# Antibody recognition of a YCII-related domain-containing protein

The target is a YCII-related domain-containing protein from Ophiocordyceps australis.

Target sequence (residues written without a prefix): MASSIAKKYDFIVLVPDKPNAQAKRLQVRPLHMQKLTPKVESGTWKLGGAILNELPKDDNPNGFNFAGSALICVAENKDQVIQQLRDDVYATEGVWDVDNAQIYPFICATR

Starting antibody Fv (heavy chain H: and light chain L:, each numbered sequentially): VH: QVQLQQPGTDLVKPGASVKLSCKASGYDITSHPTHWVKQRPGQGLEWIGNIFEKFNFLNQNEKFKNKATLTVDKSSSTAYMHLSSLTSEDSAVYYCAISGTSFQYWGQGTTLTVSS VL: DIVMTQSQKFMSTSVGDRVSVTCKASQNVGDNLAWYQQKPGQSPKALIYSASNRYSGVPDRFTGSGSGTDFTLTISDVQSEDLTEYFCEQMMYSPMTFGGGTKLEIK

In silico complex, binder last:
């Protein structure tokens, strides 16, 4: 069996929402957040957040113009990052456009 | 081990506000969503909402949007639910809960009584 | 809101029997369904997540099945401590919602 000797890297990820995904995103967001728990516990996702198309007008998330998500994912390679995205409820419920995700190796300079 | 501590009872007058607490030990309260659930006698369970402090996300049942405000104090490892403008319909047991990969923990619940 | 229906409020059974508690969702929730046990005066205890997975420490006699809209919690070899109340919960869509409960009673 392979031990933990396989090197893992950070990847910065920008994954857009599919067109007209706003209602579905809002409906499944609580489940998406709940299913993040194992990824946080394992250290697989170090950062997650929403991307907006424009600056918010106030702090009320009901008025946010969501464009997609940004993440820092930990994996051996880009193909594993893609699989992590496809396994997410946002992908399986048609919120994320995984095929157009931008995925780059990332070196974190600050915390 | 993982533990969620809630005060057992609270008695308040109509029109007042109350801040219910849920103190976590044995885990990082910022790394799990904290859920709040209401249970009135003879009426099932109602999900109020959750807060995932690490990502600054709040999800809330629209029914409770103007009733409940959820926060987390990282320094005290305590989740709070503030209930405002209390009426007799707010008399209930209120639970906090979290789940990990293959486990779930509930607080013991706070019985809130709203009475003159 | 997604309505979770447990059509039987009460069910009679005997120790050693096999009993099945049903739960029907008003919309497809995939496998995003949990089962809880609640004894009088206690907080809920989680039994099943993702429709069919037992939480740590839950006895093997508890089995969850189903997906989509129709879900079942089966208790094989019923024990006296199992004669209490069971709730389902869907976690797919906001707000997360619970079934009305099914109380197992001694026959």

The complexes described here and the effects of each replacement on binding all come from computation, not measurement.

## Design 1

H:S31N + H:P33H + H:F57I gives a far poorer predicted binder than the starting Fv. Originally, H:Pro33 in CDR-H1 and H:Phe57 in CDR-H2 both rest against the target's Met33, while H:Ser31 only grazes Val40. Reshaping the nonpolar cover over the methionine may be costly, but the variant cannot be placed reliably enough to tell. The starting Fv remains the current lead.

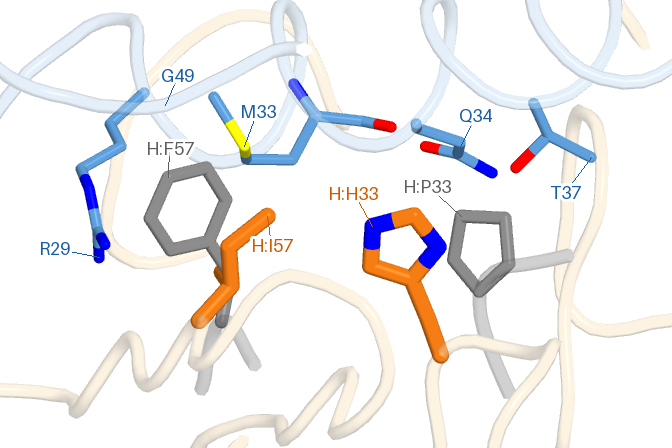
H:F57I and H:P33H near target Arg29, Met33 and Thr37, with old side chains gray, new ones orange and target residues blue. Here and below, any dashes link polar atoms that lie close in one sampled model; the text goes by what most predictions agree on, which may be fewer bonds.

## Design 2

With H:N59M + L:M92N + L:S94N, computed binding goes down sharply. In the current lead, H:Asn59 of CDR-H2 hydrogen-bonds to Arg29. In CDR-L3, L:Met92 lies against Glu93 and L:Ser94 pairs backbone to backbone with Gln27. No dependable pose emerges for the variant, though methionine's lack of asparagine's hydrogen-bonding amide is one plausible cause.

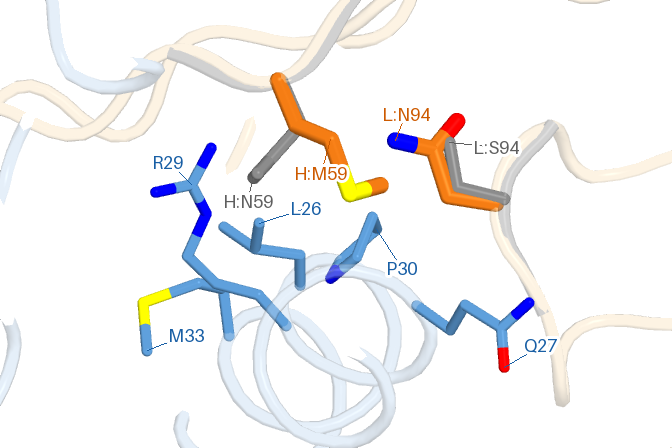
H:N59M and L:S94N, laid onto the earlier pose beside target Gln27, Arg29 and Pro30.

## Design 3

H:H32Y + H:S99A + H:T101E makes a poorer predicted binder. All three original residues form hydrogen bonds: H:His32 of CDR-H1 and H:Thr101 of CDR-H3 with Glu41, and H:Ser99 with Gln34. Alanine has no hydroxyl to offer the glutamine, which may contribute, but the new contacts are uncertain and no replacement is tested alone.

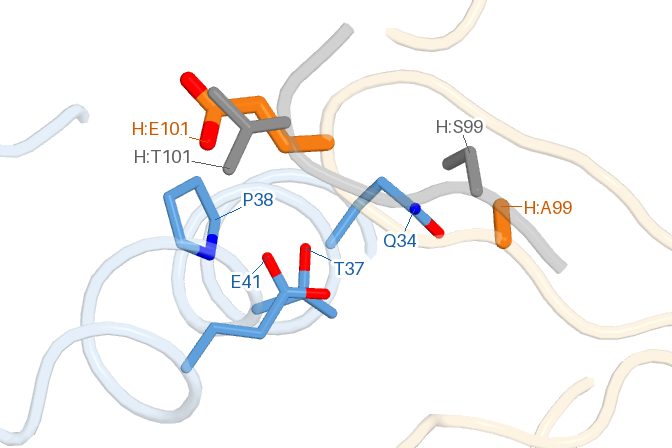
H:T101E and H:S99A with target Gln34, Thr37 and Glu41.

## Design 4

Computed binding goes down with H:H32Y + H:S99D. The hydrogen-bond partner of Glu41 becomes larger, and that of Gln34 becomes charged. Both new side chains can still form hydrogen bonds in principle, and without a trustworthy model of the complex the decline is unexplained.

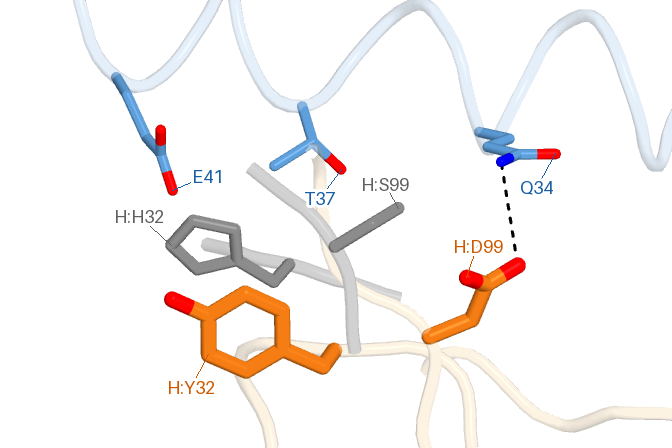
H:H32Y and H:S99D beside target Gln34, Thr37 and Glu41.

## Design 5

H:F52W + H:S99D yields a better predicted binder, which becomes the current lead. In CDR-H2, H:Phe52 covers Met33 and Leu36; tryptophan keeps both and extends to Thr37 and Val40. Its broader ring seems suited to spanning successive turns of this target helix. H:Asp99 preserves the hydrogen bond to Gln34, while L:Met91 gains contact with Gln34 and H:His32 loses Thr37. The wider packing is an attractive explanation, although the two replacements are not separated.

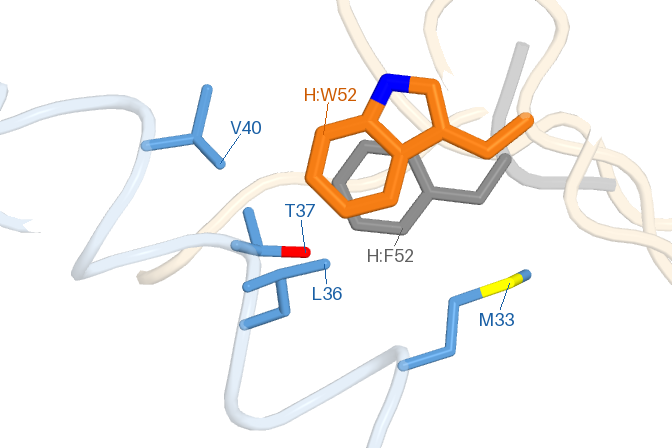
H:F52W against target Met33, Leu36, Thr37 and Val40.

## Design 6

H:I51S + H:N59F + L:Y93V sends computed binding far below that of the current lead. H:Ile51 has only marginal contact, but H:Asn59 hydrogen-bonds to Arg29, and L:Tyr93 of CDR-L3 lies over Gln27 and Val28 while bonding to Glu93. The variant's pose is unresolved. Neither phenylalanine nor valine has a polar side chain, so lost hydrogen bonds may be involved.

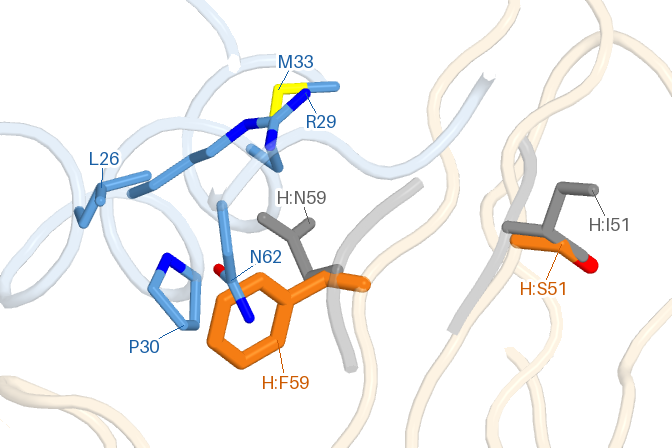
H:N59F and H:I51S near target Arg29, Pro30 and Met33.

## Design 7

The single replacement H:H32D produces a much poorer predicted binder. H:His32 sits against Glu41 and hydrogen-bonds to it. Aspartate would remove the ring and bring one carboxylate close to another. The loss belongs to this position, although charge repulsion remains an inference because no reliable pose is found.

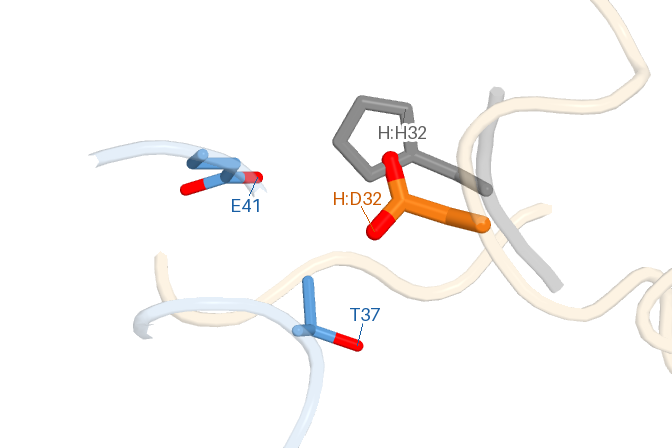
H:H32D, superimposed on the earlier pose, with target Thr37 and Glu41.

## Design 8

Under H:I51M + H:F55Y, computed binding goes down steeply. Both sites are in CDR-H2, where H:Ile51 skims Met33 and H:Phe55 meets the hydrophobic pair Val40 and Leu47. A tyrosine hydroxyl might be costly to bury there, or methionine might disturb the loop. The variant's placement is too uncertain to distinguish these possibilities.

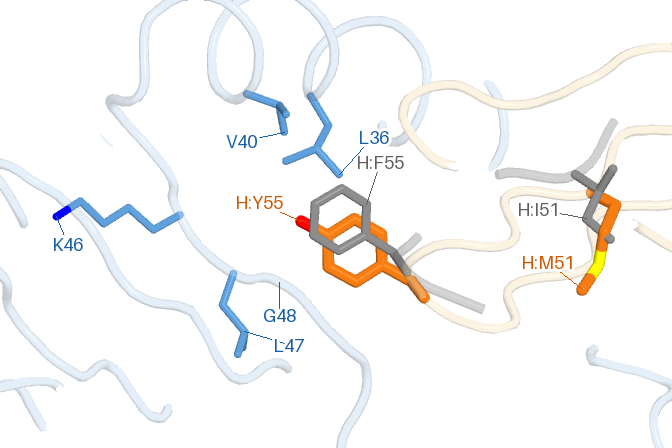
H:F55Y and H:I51M, overlaid on the earlier pose near target Leu36, Val40 and Leu47.

## Design 9

With H:D28N + H:H32Y + L:S94A, computed binding goes up, and all three replacements enter the current lead. H:Tyr32 lacks the histidine's hydrogen bond in this model but lies against Thr37 as well as Glu41. L:Ala94 keeps serine's packing and its backbone bond to Gln27, which needs no hydroxyl. Neither H:Asp28 nor H:Asn28 in CDR-H1 touches the target consistently. H:H32Y also appears in designs 3 and 4, so either its value depends on context or its companions supply the gain.

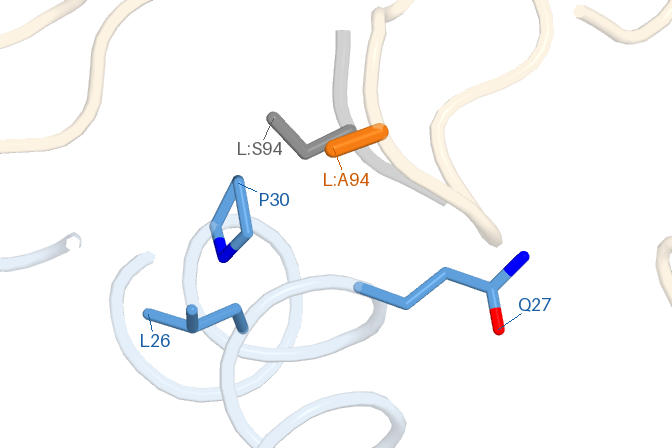
L:S94A beside target Leu26, Gln27 and Pro30.

## Design 10

H:G100I + L:M91Y + L:M92L is a far poorer predicted binder. In the current lead, H:Gly100 of CDR-H3 lightly brushes Thr37 and Glu41, while the two CDR-L3 methionines contact Gln34 and Glu93. Branched or aromatic side chains may fit badly where glycine and flexible methionines sit, but there is no convincing pose to confirm this.

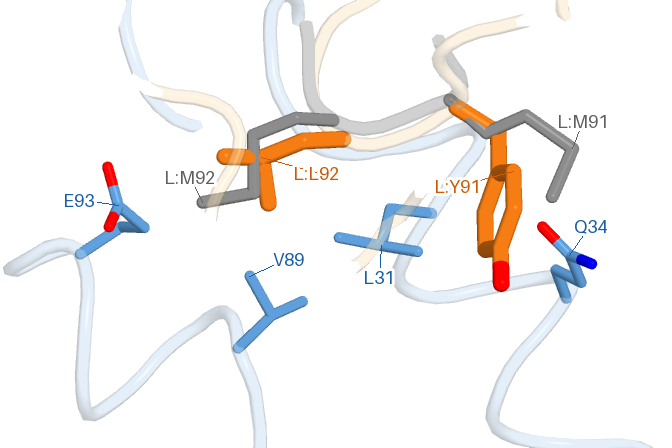
L:M92L and L:M91Y, laid onto the earlier pose with target Leu31, Gln34 and Glu93.

## Design 11

H:L58P alone makes a better predicted binder and is carried forward. Its own contacts do not explain why: H:Leu58 in CDR-H2 makes a backbone hydrogen bond to Arg29 and touches Pro61, whereas proline scarcely reaches Arg29.

Elsewhere, H:Pro33 gains Thr37, H:Lys54 gains Val40 and H:His35 bonds to Gln34, while H:Asn50, H:Phe55 and H:Phe57 lose contact with target Met33, Val40 and His32, respectively. Proline restricts the backbone and may act by reseating the loop.

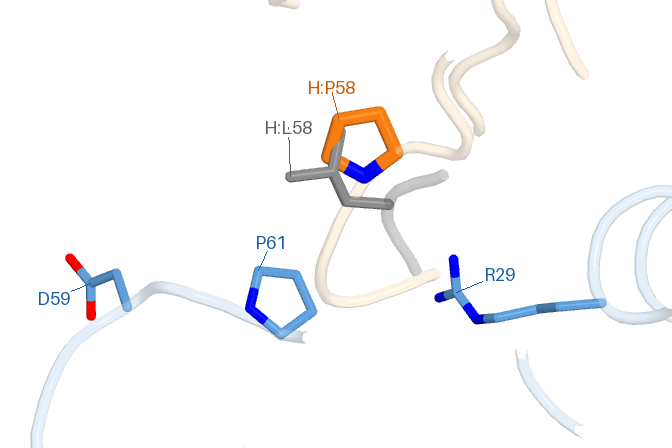
H:L58P near target Arg29, Asp59 and Pro61.

## Design 12

Computed binding goes down for H:N50E + H:G100Y + H:T101S. H:Glu50 in CDR-H2 meets Pro30 more closely than asparagine does, but H:Tyr100 finds no lasting partner, and H:Ser101 loses threonine's hydrogen bond to Glu41. The contacts of H:Pro33 with Thr37, H:His35 with Gln34 and framework H:Trp47 with Pro30 also disappear. These scattered losses appear to outweigh the local gain.

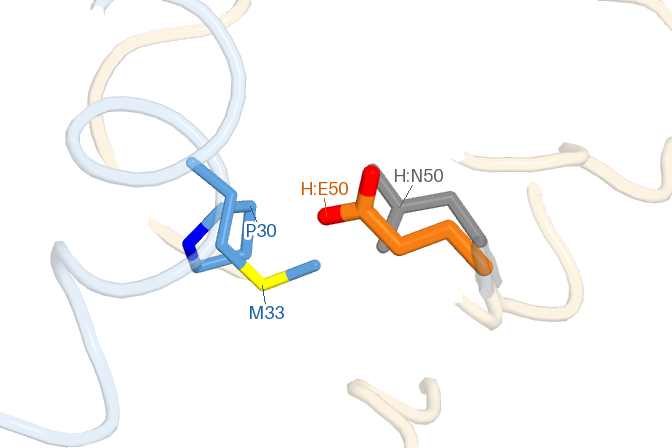
H:N50E with target Pro30 and Met33.

## Design 13

H:K54E + H:G100Y + L:Y93L gives a much poorer predicted binder. In the current lead, H:Lys54 of CDR-H2 leans on Val40, H:Gly100 lies near Gln34 and Thr37, and L:Tyr93 combines packing with a hydrogen bond to Glu93. Charge reversal, added bulk and removal of the phenol ring could each contribute; the new arrangement is undetermined.

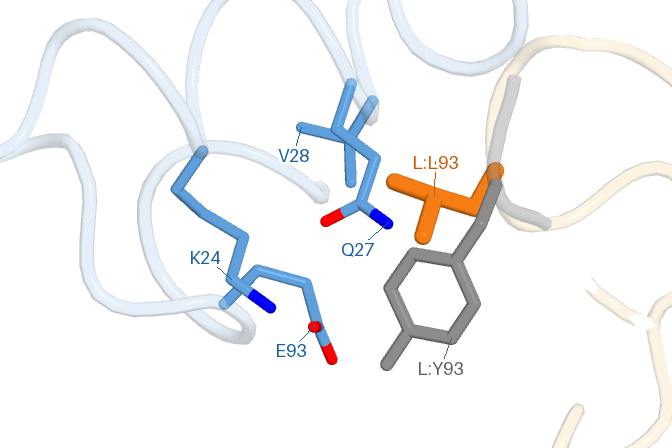
L:Y93L, placed on the earlier pose beside target Gln27, Val28 and Glu93.

## Design 14

For H:T101E + L:G30N + L:M91L, computed binding goes up, making this the current lead. H:Glu101 trades threonine's bond to Glu41 for a salt bridge with Lys35, packing against Lys35 and Pro38, and a backbone hydrogen bond to Thr37. L:Asn30 in CDR-L1 and L:Leu91 make only glancing contacts. Met33 exchanges H:Pro33 for H:Asn59, and Gln34 bonds to the H:Asp99 side chain in place of that residue's backbone and H:His35.

Glutamate's reach and charge plausibly help, but its effect is not isolated, and the same replacement is part of the poorer design 3.

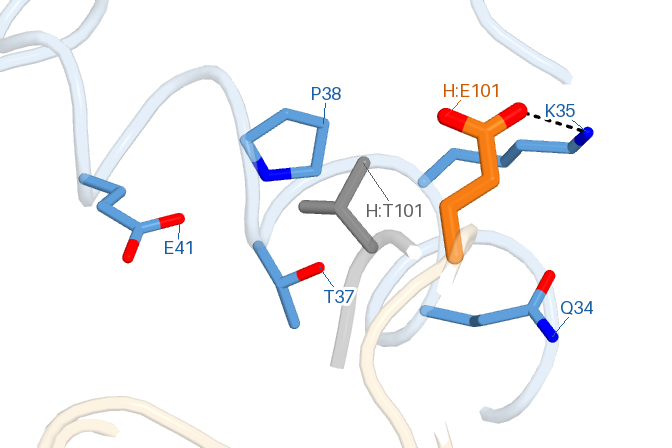
H:T101E among target Lys35, Thr37, Pro38 and Glu41.

## Design 15

H:N50T + H:N56D + L:N32D is a poorer predicted binder than the current lead. H:Thr50 stays marginal, while H:Asp56 in CDR-H2 forms a salt bridge with Arg29. L:Asp32 in CDR-L1 retains Leu31 and bridges to Lys35. However, H:Glu101 loses its own bridge and its bond to Thr37, and H:Asn59 leaves Met33. The two carboxylates may compete for one lysine, so a new ion pair need not be a net gain.

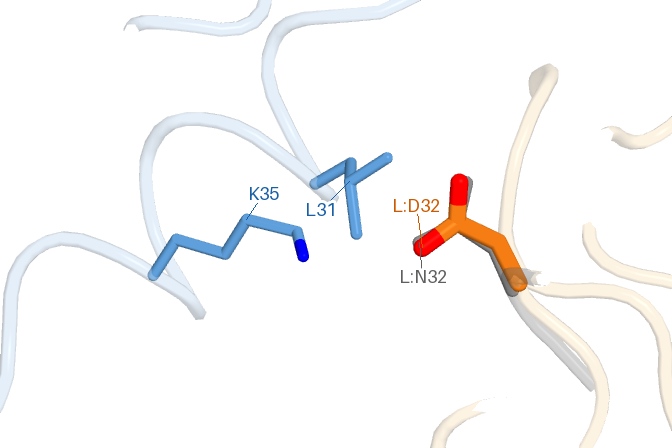
L:N32D beside target Leu31 and Lys35.

## Design 16

With H:D99S + H:G100I + L:N32Y, computed binding goes down by a wide margin. H:Ser99 gives up aspartate's hold on Gln34, and H:Ile100 makes no stable contact. L:Tyr32 reaches Lys35 as well as Leu31, but H:Glu101 again loses its bonds to Lys35 and Thr37, and H:Asn59 loses Met33. Since serine does bond to Gln34 in the starting Fv, the pattern suggests a wider displacement of CDR-H3.

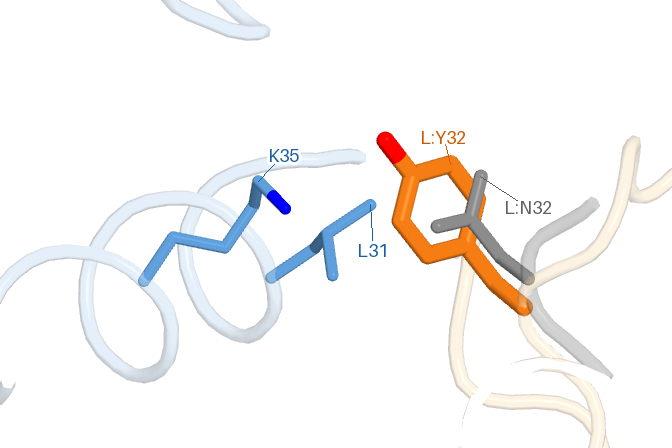
L:N32Y with target Leu31 and Lys35.

## Design 17

H:F57D + H:N59F + L:Y93N results in a far poorer predicted binder. In the current lead, H:Phe57 nestles among Leu26, Arg29, Pro61, Phe64 and Phe66, a largely nonpolar setting that probably suits aspartate badly despite the arginine. The other replacements alter the hydrogen-bond partners of Arg29 and Glu93. With no credible pose, the loss cannot be apportioned.

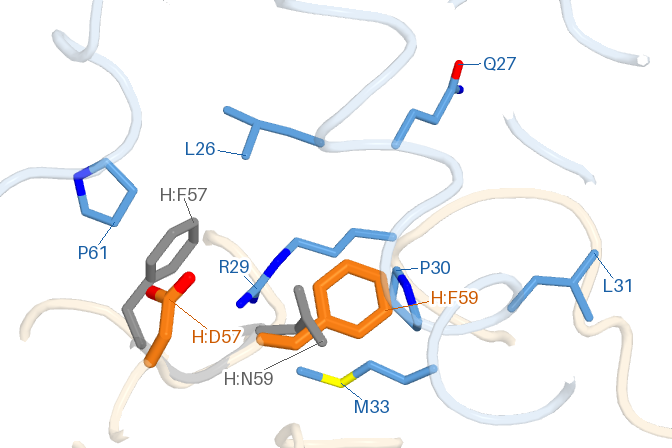
H:F57D and H:N59F, overlaid on the earlier pose near target Leu26, Arg29, Pro30 and Pro61.

## The final design

Design 14 is the best overall and a far better predicted binder than the starting Fv. It carries H:D28N + H:H32Y + H:F52W + H:L58P + H:S99D + H:T101E + L:G30N + L:M91L + L:S94A, and its interface is modelled with confidence.

Final sequence: VH: QVQLQQPGTDLVKPGASVKLSCKASGYNITSYPTHWVKQRPGQGLEWIGNIWEKFNFPNQNEKFKNKATLTVDKSSSTAYMHLSSLTSEDSAVYYCAIDGESFQYWGQGTTLTVSS VL: DIVMTQSQKFMSTSVGDRVSVTCKASQNVNDNLAWYQQKPGQSPKALIYSASNRYSGVPDRFTGSGSGTDFTLTISDVQSEDLTEYFCEQLMYAPMTFGGGTKLEIK

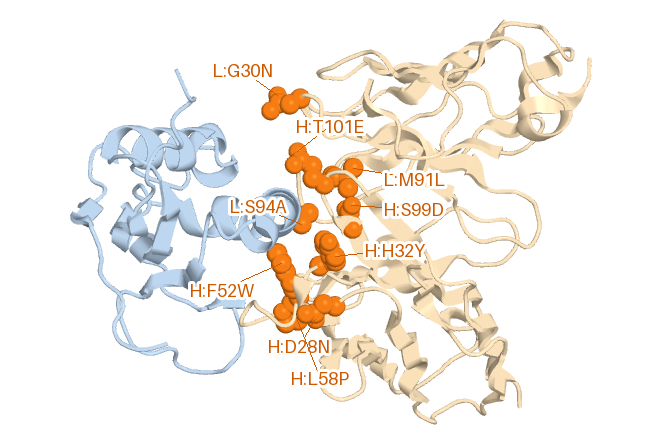
The whole final complex, with the target pale blue, the binder pale orange and side chains that differ from the start as orange spheres.

## What the target wants from a binder

The predictions favor aromatic cover of the target's nonpolar surfaces by CDR-H2: H:Trp52 along the helix from Met33 to Val40, H:Phe55 on Met33 and Leu36, and H:Phe57 among Leu26, Pro61, Phe64 and Phe66. H:Pro58, the only individually isolated gain, probably supports that loop's shape.

Around this core, they favor matched polar partners: H:Asn59 for Arg29, H:Asp99 for Gln34 and H:Glu101 for Lys35. In the final model, H:Tyr32 and L:Tyr93 each combine packing with a hydrogen bond to a glutamate, Glu41 and Glu93 respectively. Small L:Ala94 suffices for the backbone bond to Gln27, and H:Trp47 and L:Met96 cover Pro30.

The clearest thing to avoid is aspartate at H:32, beside Glu41. On the weaker evidence of combined replacements, the predictions also disfavor bulk at H:Gly100, hydrophobic substitutes for H:Asn59, loss of the rings of H:Phe57 or L:Tyr93, and side chains at L:32 that compete with H:Glu101 for Lys35.